# Side-chain replacements in an antibody Fv against KhpA

The target is the RNA-binding protein KhpA: MEELLITLVTGLVEDKAAVQVQKDEPNEEGVTVYHIHVAADDMGRVIGKQGRIAKAIRTVMRAAAVRVGEKIQVDID

The starting Fv, numbered sequentially along each chain, is: VH: QVQLVQSGAELKKPGASVKLSCKASGYTFTDYAISWVKQATGQGLEWIGEIRPSDGKTYYNEKFKGRATLTADKSTSTAYMELRSLRSEDSAVYFCARVSLSLGFLIWGTGTTVTVSS VL: DIQMTQSPSSLSASVGDRVTITCKASDHDFFGVAWYQQKPGQAPRLLISGDLERATGVPSRFSGSGTGKDYTLTISSLQPEDFATYYCQQHNLKYVTFGGGTKVEIK

Predicted structure:
């Protein structure tokens, strides 16, 4: 899950070394939040106009999460 | 658990200043921006500004620029909002919130009431 | 700055009604529209995140939709606990704007 998120985001940014992923423990509802951090100047590239690129990233991550039976949320910040 | 704990109620006179605090716990403070939001009694939500604790970068609503100052102390995981030259229309509840650009403000403080009266 | 025009400013409805609240942006340059519920004396609660998905723990009767400048929060079957004020919000990298709010009252 983490490696997939890193791969997706690294293809979109200029500062690849600044990409970091953190995985939280599942919350009270059993949801695991994956946090991805990018350089400030890359944030617009990762989110995209009207959030379209961020939404595509979440769609891919949710599809992967279904295969492993995990409830997830992706936080891009 | 992730939480934002805000300072207690303030009673001020016109012309004074107030400095509100917002202490973060349960997450890495420098990983997220903190926004400040004003709500006067019976009114809507009004964004004041935002601070990024990692480097201290700030953005302000033009309405508050010059009167509001946002700061953050990384060593105590605490964000601050100072509002100067208080007026009666500054009487409001002031919230802090943790920012996610992609999701919104999921984590809010409980608010600090500021009353400005002569 | 992007303005968010929210309508109506208030509405009255009966339990079981379908409620629709709209929010129109003045420009396209933002990442998405989030929706919040606020009850008296409480902090706002995130209902619909900027990707138009329900936040964790939000009942399925709440949904968000929209494209371009026009966004909608829908409550498919109003419940007594839905008496509250609702706000839309946009965030672009440098600025946050809330709509004026919609007070939902039980008829």
């Amino acid at each position: 899950m983490e490696e997939l998120l890193i791969t997706l985001v690294t293809g979109l940014v200029e500062d690849k070394a600044a990409v970091q992923v953190q995985k939280d423990e599942p919350n009270e509802e059993g949801v695991t939040v994956y946090h991805i951090h990018v350089a400030a100047d890359d944030m617009g590239r990762v989110i995209g106009k009207q959030g379209r690129i961020a939404k595509a990233i979440r769609t891919v991550m949710r599809a992967a999460a279904v295969r492993v039976g995990e409830k997830i949320q992706v936080d891009i910040d | 658990q992730v939480q934002l704990v805000q300072s207690g109620a303030e009673l001020k006179k016109p012309g004074a200043s107030v400095k509100l605090s917002c202490k973060a716990s349960g997450y890495t403070f420098t990983d997220y921006a903190i926004s400040w939001v004003k709500q006067a009694t019976g009114q809507g939500l009004e964004w004041i500004g935002e601070i990024r604790p990692s480097d201290g970068k700030t953005y302000y609503n033009e309405k508050f620029k010059g009167r509001a100052t946002l700061t953050a102390d990384k060593s105590t995981s605490t964000a601050y909002m100072e509002l100067r030259s208080l007026r009666s229309e500054d009487s409001a509840v002031y919230f802090c919130a943790r920012v996610s650009l992609s999701l919104g403000f999921l984590i809010w403080g409980t608010g600090t009431t500021v009353t400005v009266s002569s | 700055d992007i303005q968010m025009t929210q309508s109506p400013s208030s509405l009255s409805a009966s339990v079981g009604d379908r409620v629709t609240i709209t929010c129109k942006a003045s420009d396209h340059d933002f990442f998405g529209v989030a929706w919040y519920q606020q009850k008296p004396g409480q902090a706002p609660r995130l209902l619909i995140s900027g990707d138009l998905e329900r936040a964790t723990g939000v009942p399925s009767r709440f949904s968000g939709s929209g494209t371009g400048k026009d966004y909608t929060l829908t409550i498919s079957s109003l419940q007594p606990e839905d008496f509250a004020t609702y706000y839309c919000q946009q965030h672009n990298l440098k600025y946050v704007t809330f709509g004026g709010g919609t007070k939902v009252e039980i008829k």

Every structure and binding verdict here comes from computation, not from experiment.

## Loops facing Met43, Arg58 and the Asp75 strand

The first mutant combines heavy-chain R52P and S102Y with light-chain L93M. Arg52 grazes target Ala40, Ser102 hydrogen-bonds to target Arg58 and the Ile76 backbone, and Leu93 rests on target Met43. The predicted effect on binding, judged against the starting design, is a reduction. No reliable complex emerges, though tyrosine may be too bulky for the serine's place.

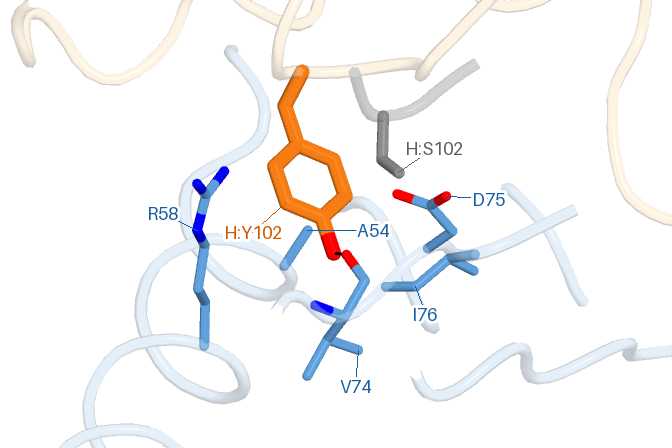
Heavy-chain S102Y, with the old side chain gray, the new one orange, and target residues including Arg58 and Ile76 blue. Each close-up shows one of several predicted models, with close polar atoms joined by dashes; the description keeps to bonds found in a majority of the models.

Next come light-chain F30L, L52F and L93M. Phe30 pairs its backbone with that of target Gln50, Leu52 has no lasting contact, and Leu93 meets target Met43. The computed binding verdict is unfavorable. The docking is uncertain, and the old contacts single out no culprit.

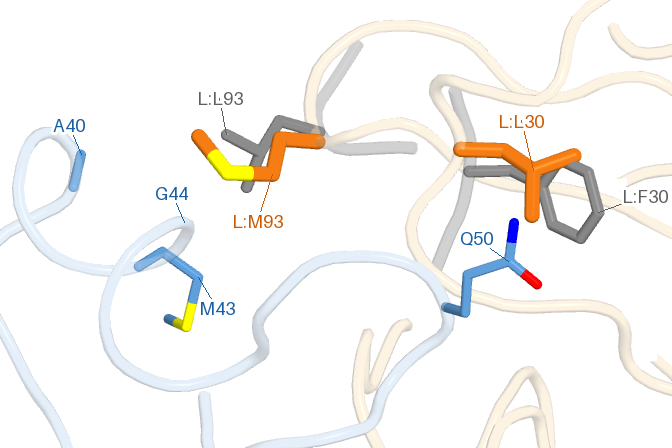
Light-chain L93M and F30L with target Met43 and Gln50.

Heavy-chain D31N and S100P accompany light-chain D51K. Asp31 lies against target His37, Ser100 hydrogen-bonds to target Asp75, and Asp51 forms a salt bridge with target Arg58. Given these replacements, binding is expected to diminish. The Fv finds no settled position, but proline lacks the hydroxyl and lysine could repel Arg58.

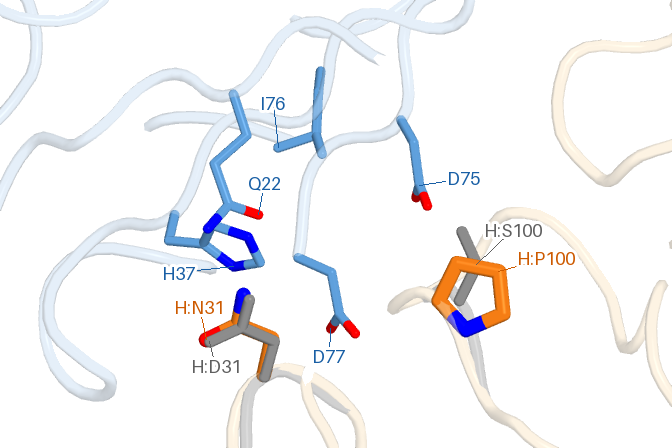
Heavy-chain D31N and S100P, overlaid on the earlier pose, near target His37 and Asp75.

Light-chain D51N alone replaces the aspartate paired with target Arg58. With it engineered in, the target is predicted to find the Fv a looser partner. The geometry is unresolved, but asparagine probably gives up the charge attraction without adding any packing in return.

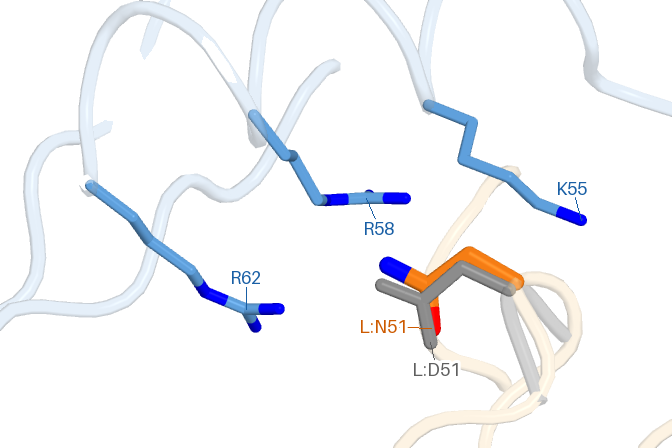
Light-chain D51N, overlaid on the earlier pose, near target Lys55, Arg58 and Arg62.

Heavy-chain A33L joins light-chain F31L and L93M. Ala33 has no consistent partner, and Leu93 touches target Met43. Phe31 covers target Gly44 and Ile47 and shares a backbone hydrogen bond with Gly51. In this mutant, the modelled interaction is weakened. No dependable structure shows why. Every mutant carrying L93M has fared worse, but none isolates it.

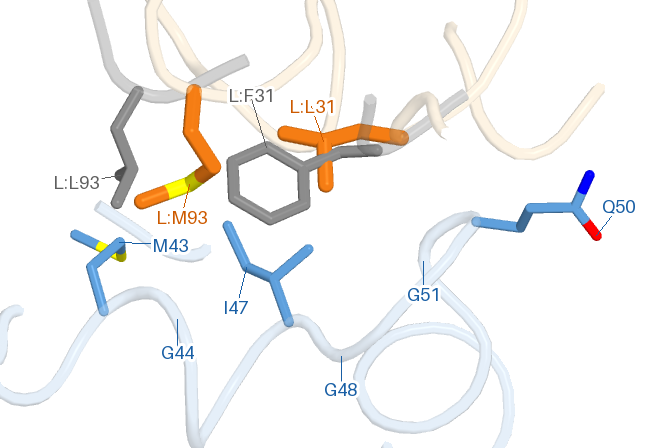
Light-chain F31L and L93M with target Met43, Gly44, Ile47 and Gly51.

Heavy-chain Y32Q and V99I come with light-chain D51L. Tyr32 hydrogen-bonds to target His35 and Asp75 and leans on Asp77, Val99 skims that same Asp77, and Asp51 pairs with target Arg58. The predicted effect on binding, against the running best, is a reduction. With the placement unclear, losing either the tyrosine ring or the salt bridge is a plausible cause.

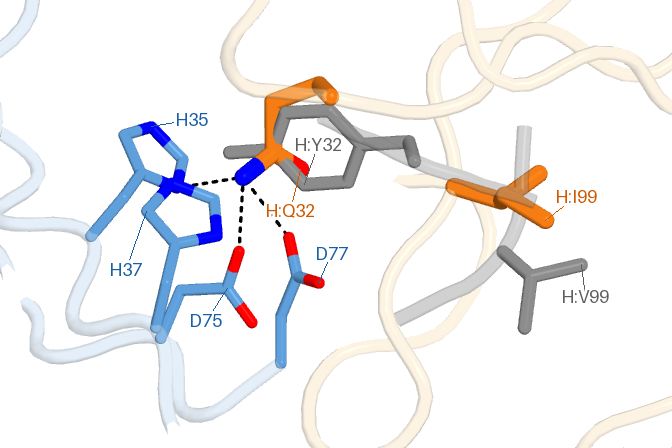
Heavy-chain Y32Q and V99I with target His35, His37, Asp75 and Asp77.

Heavy-chain Y32H, S100Y and S102T all replace hydrogen-bonding residues. Tyr32 reaches target His35 and Asp75, Ser100 also reaches Asp75, and Ser102 reaches target Arg58 and Ile76. The computed verdict on binding is unfavorable, so the starting design remains the running best. No firm pose results, and larger side chains at the serine positions may crowd the target strand.

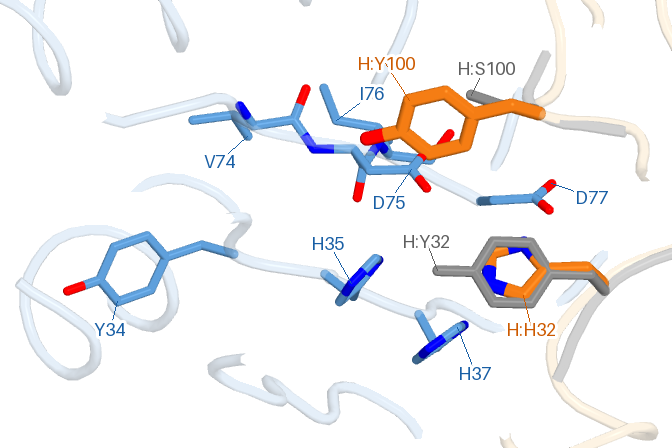
Heavy-chain S100Y and Y32H, overlaid on the earlier pose, near target His35 and Asp75.

## CDR-H3 and the CDR1 loops

Heavy-chain L101K replaces a leucine that sits against target Met43 and Ile47. Given this replacement, binding is expected to improve, and the mutant becomes the running best. Lys101 keeps the Met43 contact, and its backbone hydrogen-bonds to target Asp77. Heavy-chain Ser102 gains a backbone-to-backbone bond with target Ile76, while light-chain Phe31 extends onto target Gly48 and Lys49. Lysine's long hydrocarbon stem probably stands in for leucine, and its charge may suit the acidic strand nearby, although no salt bridge appears.

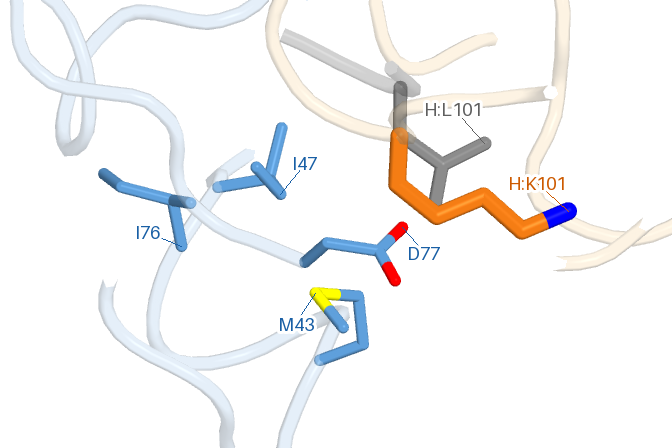
Heavy-chain L101K with target Met43, Ile47, Ile76 and Asp77.

On that background come heavy-chain D31S and light-chain F30Y. Asp31 now only brushes target Gln22, His37 and Asp77, while Phe30 lies against target Gln50 and bonds to its backbone. The target is predicted to find this mutant a tighter partner, and both replacements carry forward. Ser31 stays peripheral, Tyr30 keeps the Gln50 contacts, and light-chain Asp51 picks up target Lys55. These contacts explain little, though removing a negative charge near Asp77 may help.

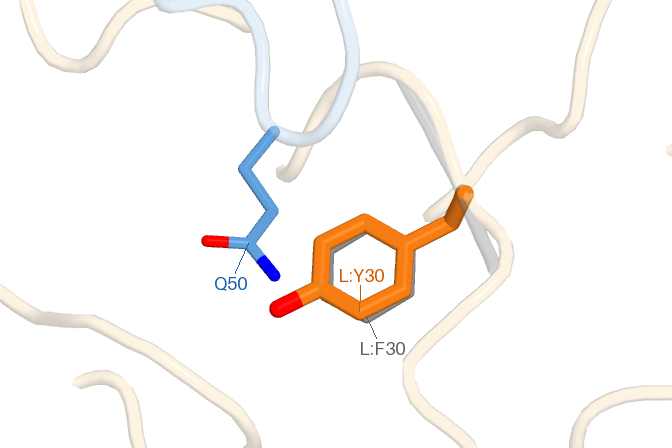
Light-chain F30Y beside target Gln50.

Heavy-chain S102G is combined with light-chain Y30F and L93S. Ser102 bonds to target Arg58 and Ile76, Tyr30 holds target Gln50, and Leu93 covers target Met43. In this mutant, the modelled interaction is greatly weakened. The Fv shifts, and all three new residues make only glancing contact. Heavy-chain Tyr32 loses its bond to target His35 and its packing against His37 and Asp77, although light-chain Phe31 gains Met43. A more flexible CDR-H3 and the loss of leucine's nonpolar surface could both contribute.

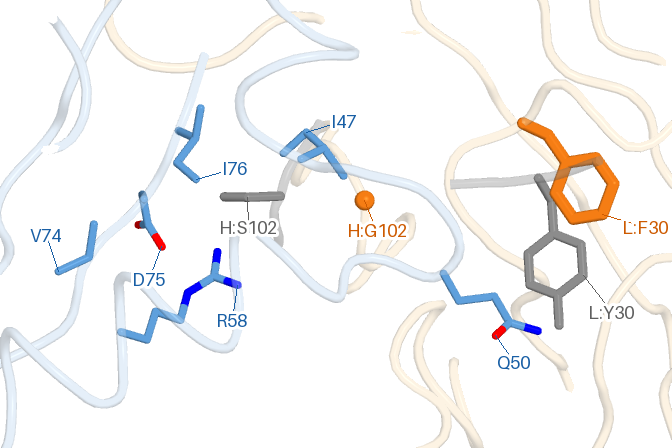
Heavy-chain S102G and light-chain Y30F with target Ile47, Gln50, Arg58 and Ile76.

Heavy-chain S100L alone replaces the serine bonded to target Asp75. Its predicted effect on binding, judged against the running best, is a large reduction. No trustworthy complex forms. Leucine likely pushes nonpolar bulk against a carboxylate that has just lost a hydrogen-bond donor, consistent with the poorer mutants carrying proline or tyrosine here.

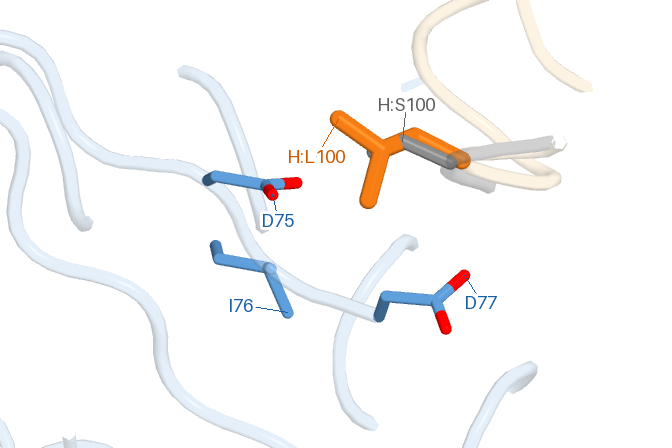
Heavy-chain S100L, overlaid on the earlier pose, near target Asp75, Ile76 and Asp77.

Heavy-chain S102E comes with light-chain Y30N and D51A. Ser102 engages target Arg58 and Ile76, Tyr30 meets target Gln50, and Asp51 touches target Lys55 and pairs with Arg58. The computed binding verdict is strongly unfavorable. The new contacts cannot be assigned, but glutamate may fit badly beside an acidic strand, and alanine offers little in place of the salt bridge.

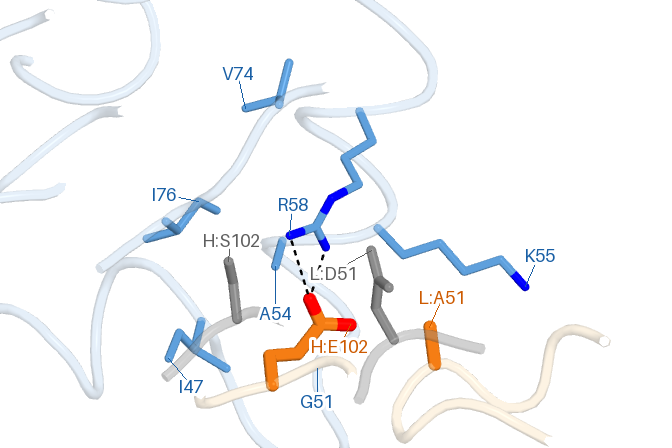
Heavy-chain S102E and light-chain D51A with target Lys55, Arg58 and Ile76.

Heavy-chain S31D and K101Y follow. Ser31 lightly touches target His37 and Asp77, while Lys101 contacts target Met43 and bonds through its backbone to Asp77. Given this pair, binding is expected to diminish sharply. Asp31 remains marginal, and Tyr101 lies against Met43 and Asp77 without the hydrogen bond. Light-chain Asp29 loses a salt bridge to target Lys49, and light-chain Phe31 trades target Gly48 and Lys49 for Met43. A new backbone bond from light-chain Gly68 to target Gln50 apparently does not compensate. Both replacements make the Fv more negative near Asp77, which may be the problem.

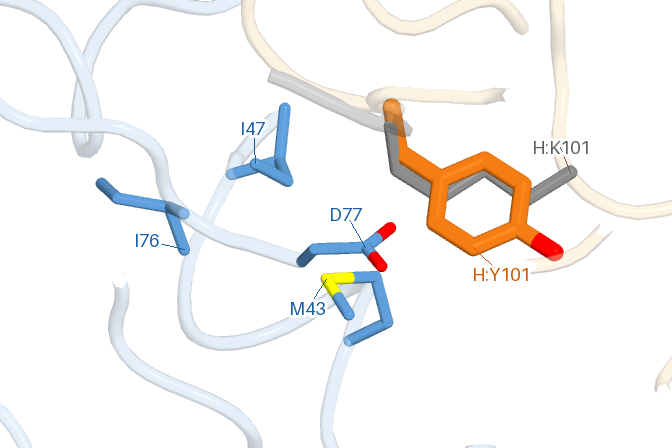
Heavy-chain K101Y with target Met43, Ile47, Ile76 and Asp77.

## The Gly48 loop, the Arg58 helix and the neighboring strand

The next mutant carries light-chain F31N, G50Y and D51Y. Phe31 spreads over target Gly44, Ile47, Gly48 and Lys49, Gly50 has no stable contact, and Asp51 meets target Lys55 and Arg58. The target is predicted to find it a much tighter partner, and it becomes the running best.

Light-chain Asn31 hydrogen-bonds to the target's Gly48 backbone and retains the backbone bond to Gly51, while Tyr50 only grazes target Lys55. Tyr51 nestles against target Ala54, Lys55, Arg58 and Val74 and hydrogen-bonds to the Val74 backbone. Light-chain Glu53 takes over the Arg58 salt bridge, heavy-chain Arg52 settles on target Ala40, and light-chain Leu93 reaches target Ile47. Hydrogen bonds from heavy-chain Ser102 to target Arg58 and from light-chain Thr56 to target Gln73 disappear.

Tyrosine plausibly repays the loss of aspartate by spanning helix and strand while a neighbor supplies the charge. Still, the three replacements arrive together, so none can take sole credit.

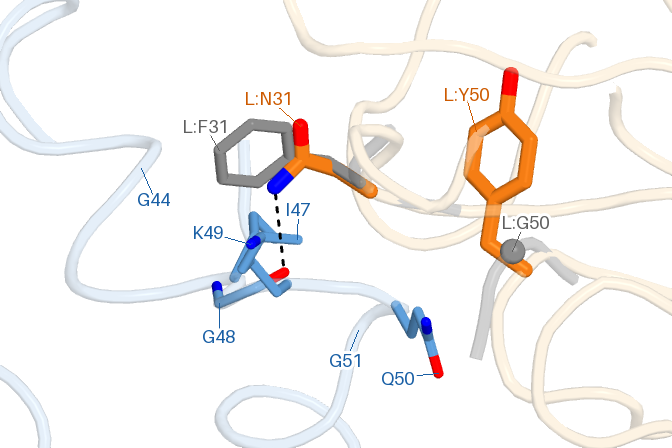
Light-chain F31N and G50Y with target Ile47, Gly48, Lys49 and Gly51.

Heavy-chain K101I and L103K are made on this new background. Lys101 contacts target Met43, Ile47 and Asp77, and Leu103 lies across target Gln73 and Asp75. In this mutant, the modelled interaction is much weakened. No clear arrangement emerges. Branched isoleucine may disturb the loop's backbone bonds, or lysine may cover the strand less well than leucine.

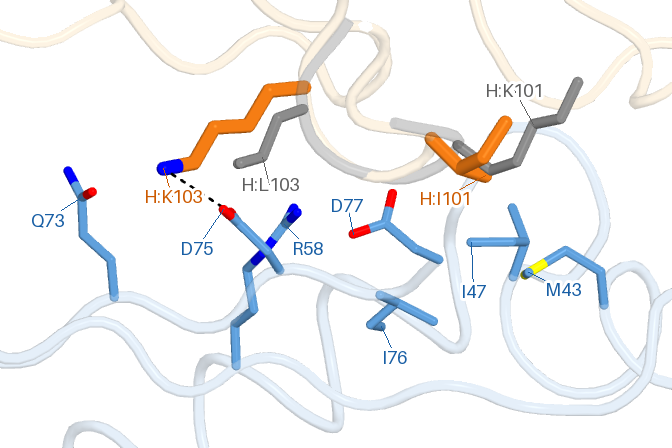
Heavy-chain K101I and L103K with target Met43, Ile47, Gln73 and Asp75.

Light-chain Y51R and T56S replace the tyrosine spanning the target's helix and Val74, and a threonine that skims target Asn27 and Glu29. The computed binding verdict is strongly unfavorable. The complex is too uncertain to read. Arginine is the likelier cause, since it removes the ring and puts positive charge beside target Lys55 and Arg58, but it is not tested alone.

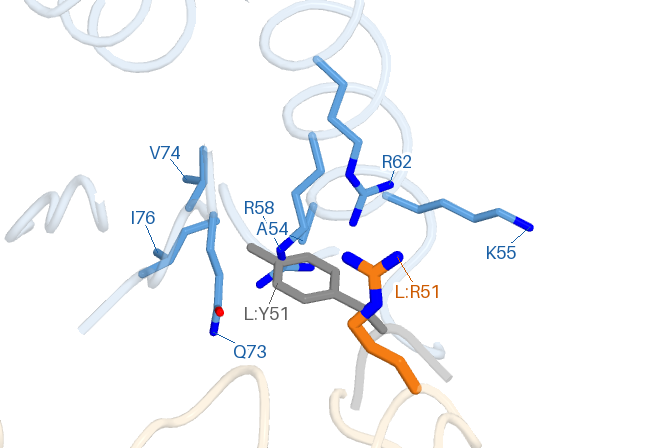
Light-chain Y51R with target Ala54, Lys55, Arg58 and Val74.

## The whole interface

The overall best design carries heavy-chain D31S and L101K with light-chain F30Y, F31N, G50Y and D51Y. It is predicted to bind far better than the start, through a confidently modelled interface.

Its sequence is: VH: QVQLVQSGAELKKPGASVKLSCKASGYTFTSYAISWVKQATGQGLEWIGEIRPSDGKTYYNEKFKGRATLTADKSTSTAYMELRSLRSEDSAVYFCARVSKSLGFLIWGTGTTVTVSS VL: DIQMTQSPSSLSASVGDRVTITCKASDHDYNGVAWYQQKPGQAPRLLISYYLERATGVPSRFSGSGTGKDYTLTISSLQPEDFATYYCQQHNLKYVTFGGGTKVEIK

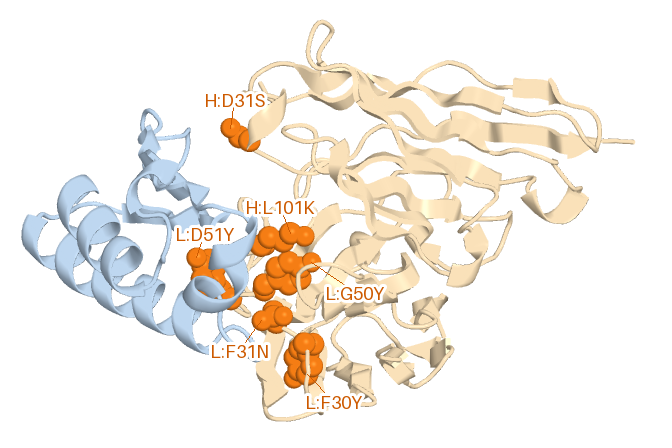
The final complex, with the target pale blue, the Fv pale orange, and side chains that differ from the start as orange spheres.

Along the target's Gln73 to Asp77 strand, the predictions favor heavy-chain Tyr32, small hydroxyl side chains at heavy-chain 100 and 102, and leucine at 103. They prefer lysine at heavy-chain 101, where it covers target Met43 and Ile47 together with light-chain Leu93. The evidence is cleanest for Ser100 and Lys101, where single replacements isolate the position.

At the target's Gly48 to Gly51 loop, they favor hydrogen bonds to the backbone, made here by light-chain Tyr30 and Asn31. At the Arg58 helix, they favor tyrosine at light-chain 51 with an acidic neighbor, Glu53, to pair with the arginine.

They argue against bulk, proline or glycine in place of the CDR-H3 serines, added negative charge near target Asp75 and Asp77, and positive charge facing target Lys55 and Arg58. Giving up light-chain Asp51 is favored only where new packing and another salt bridge take its place.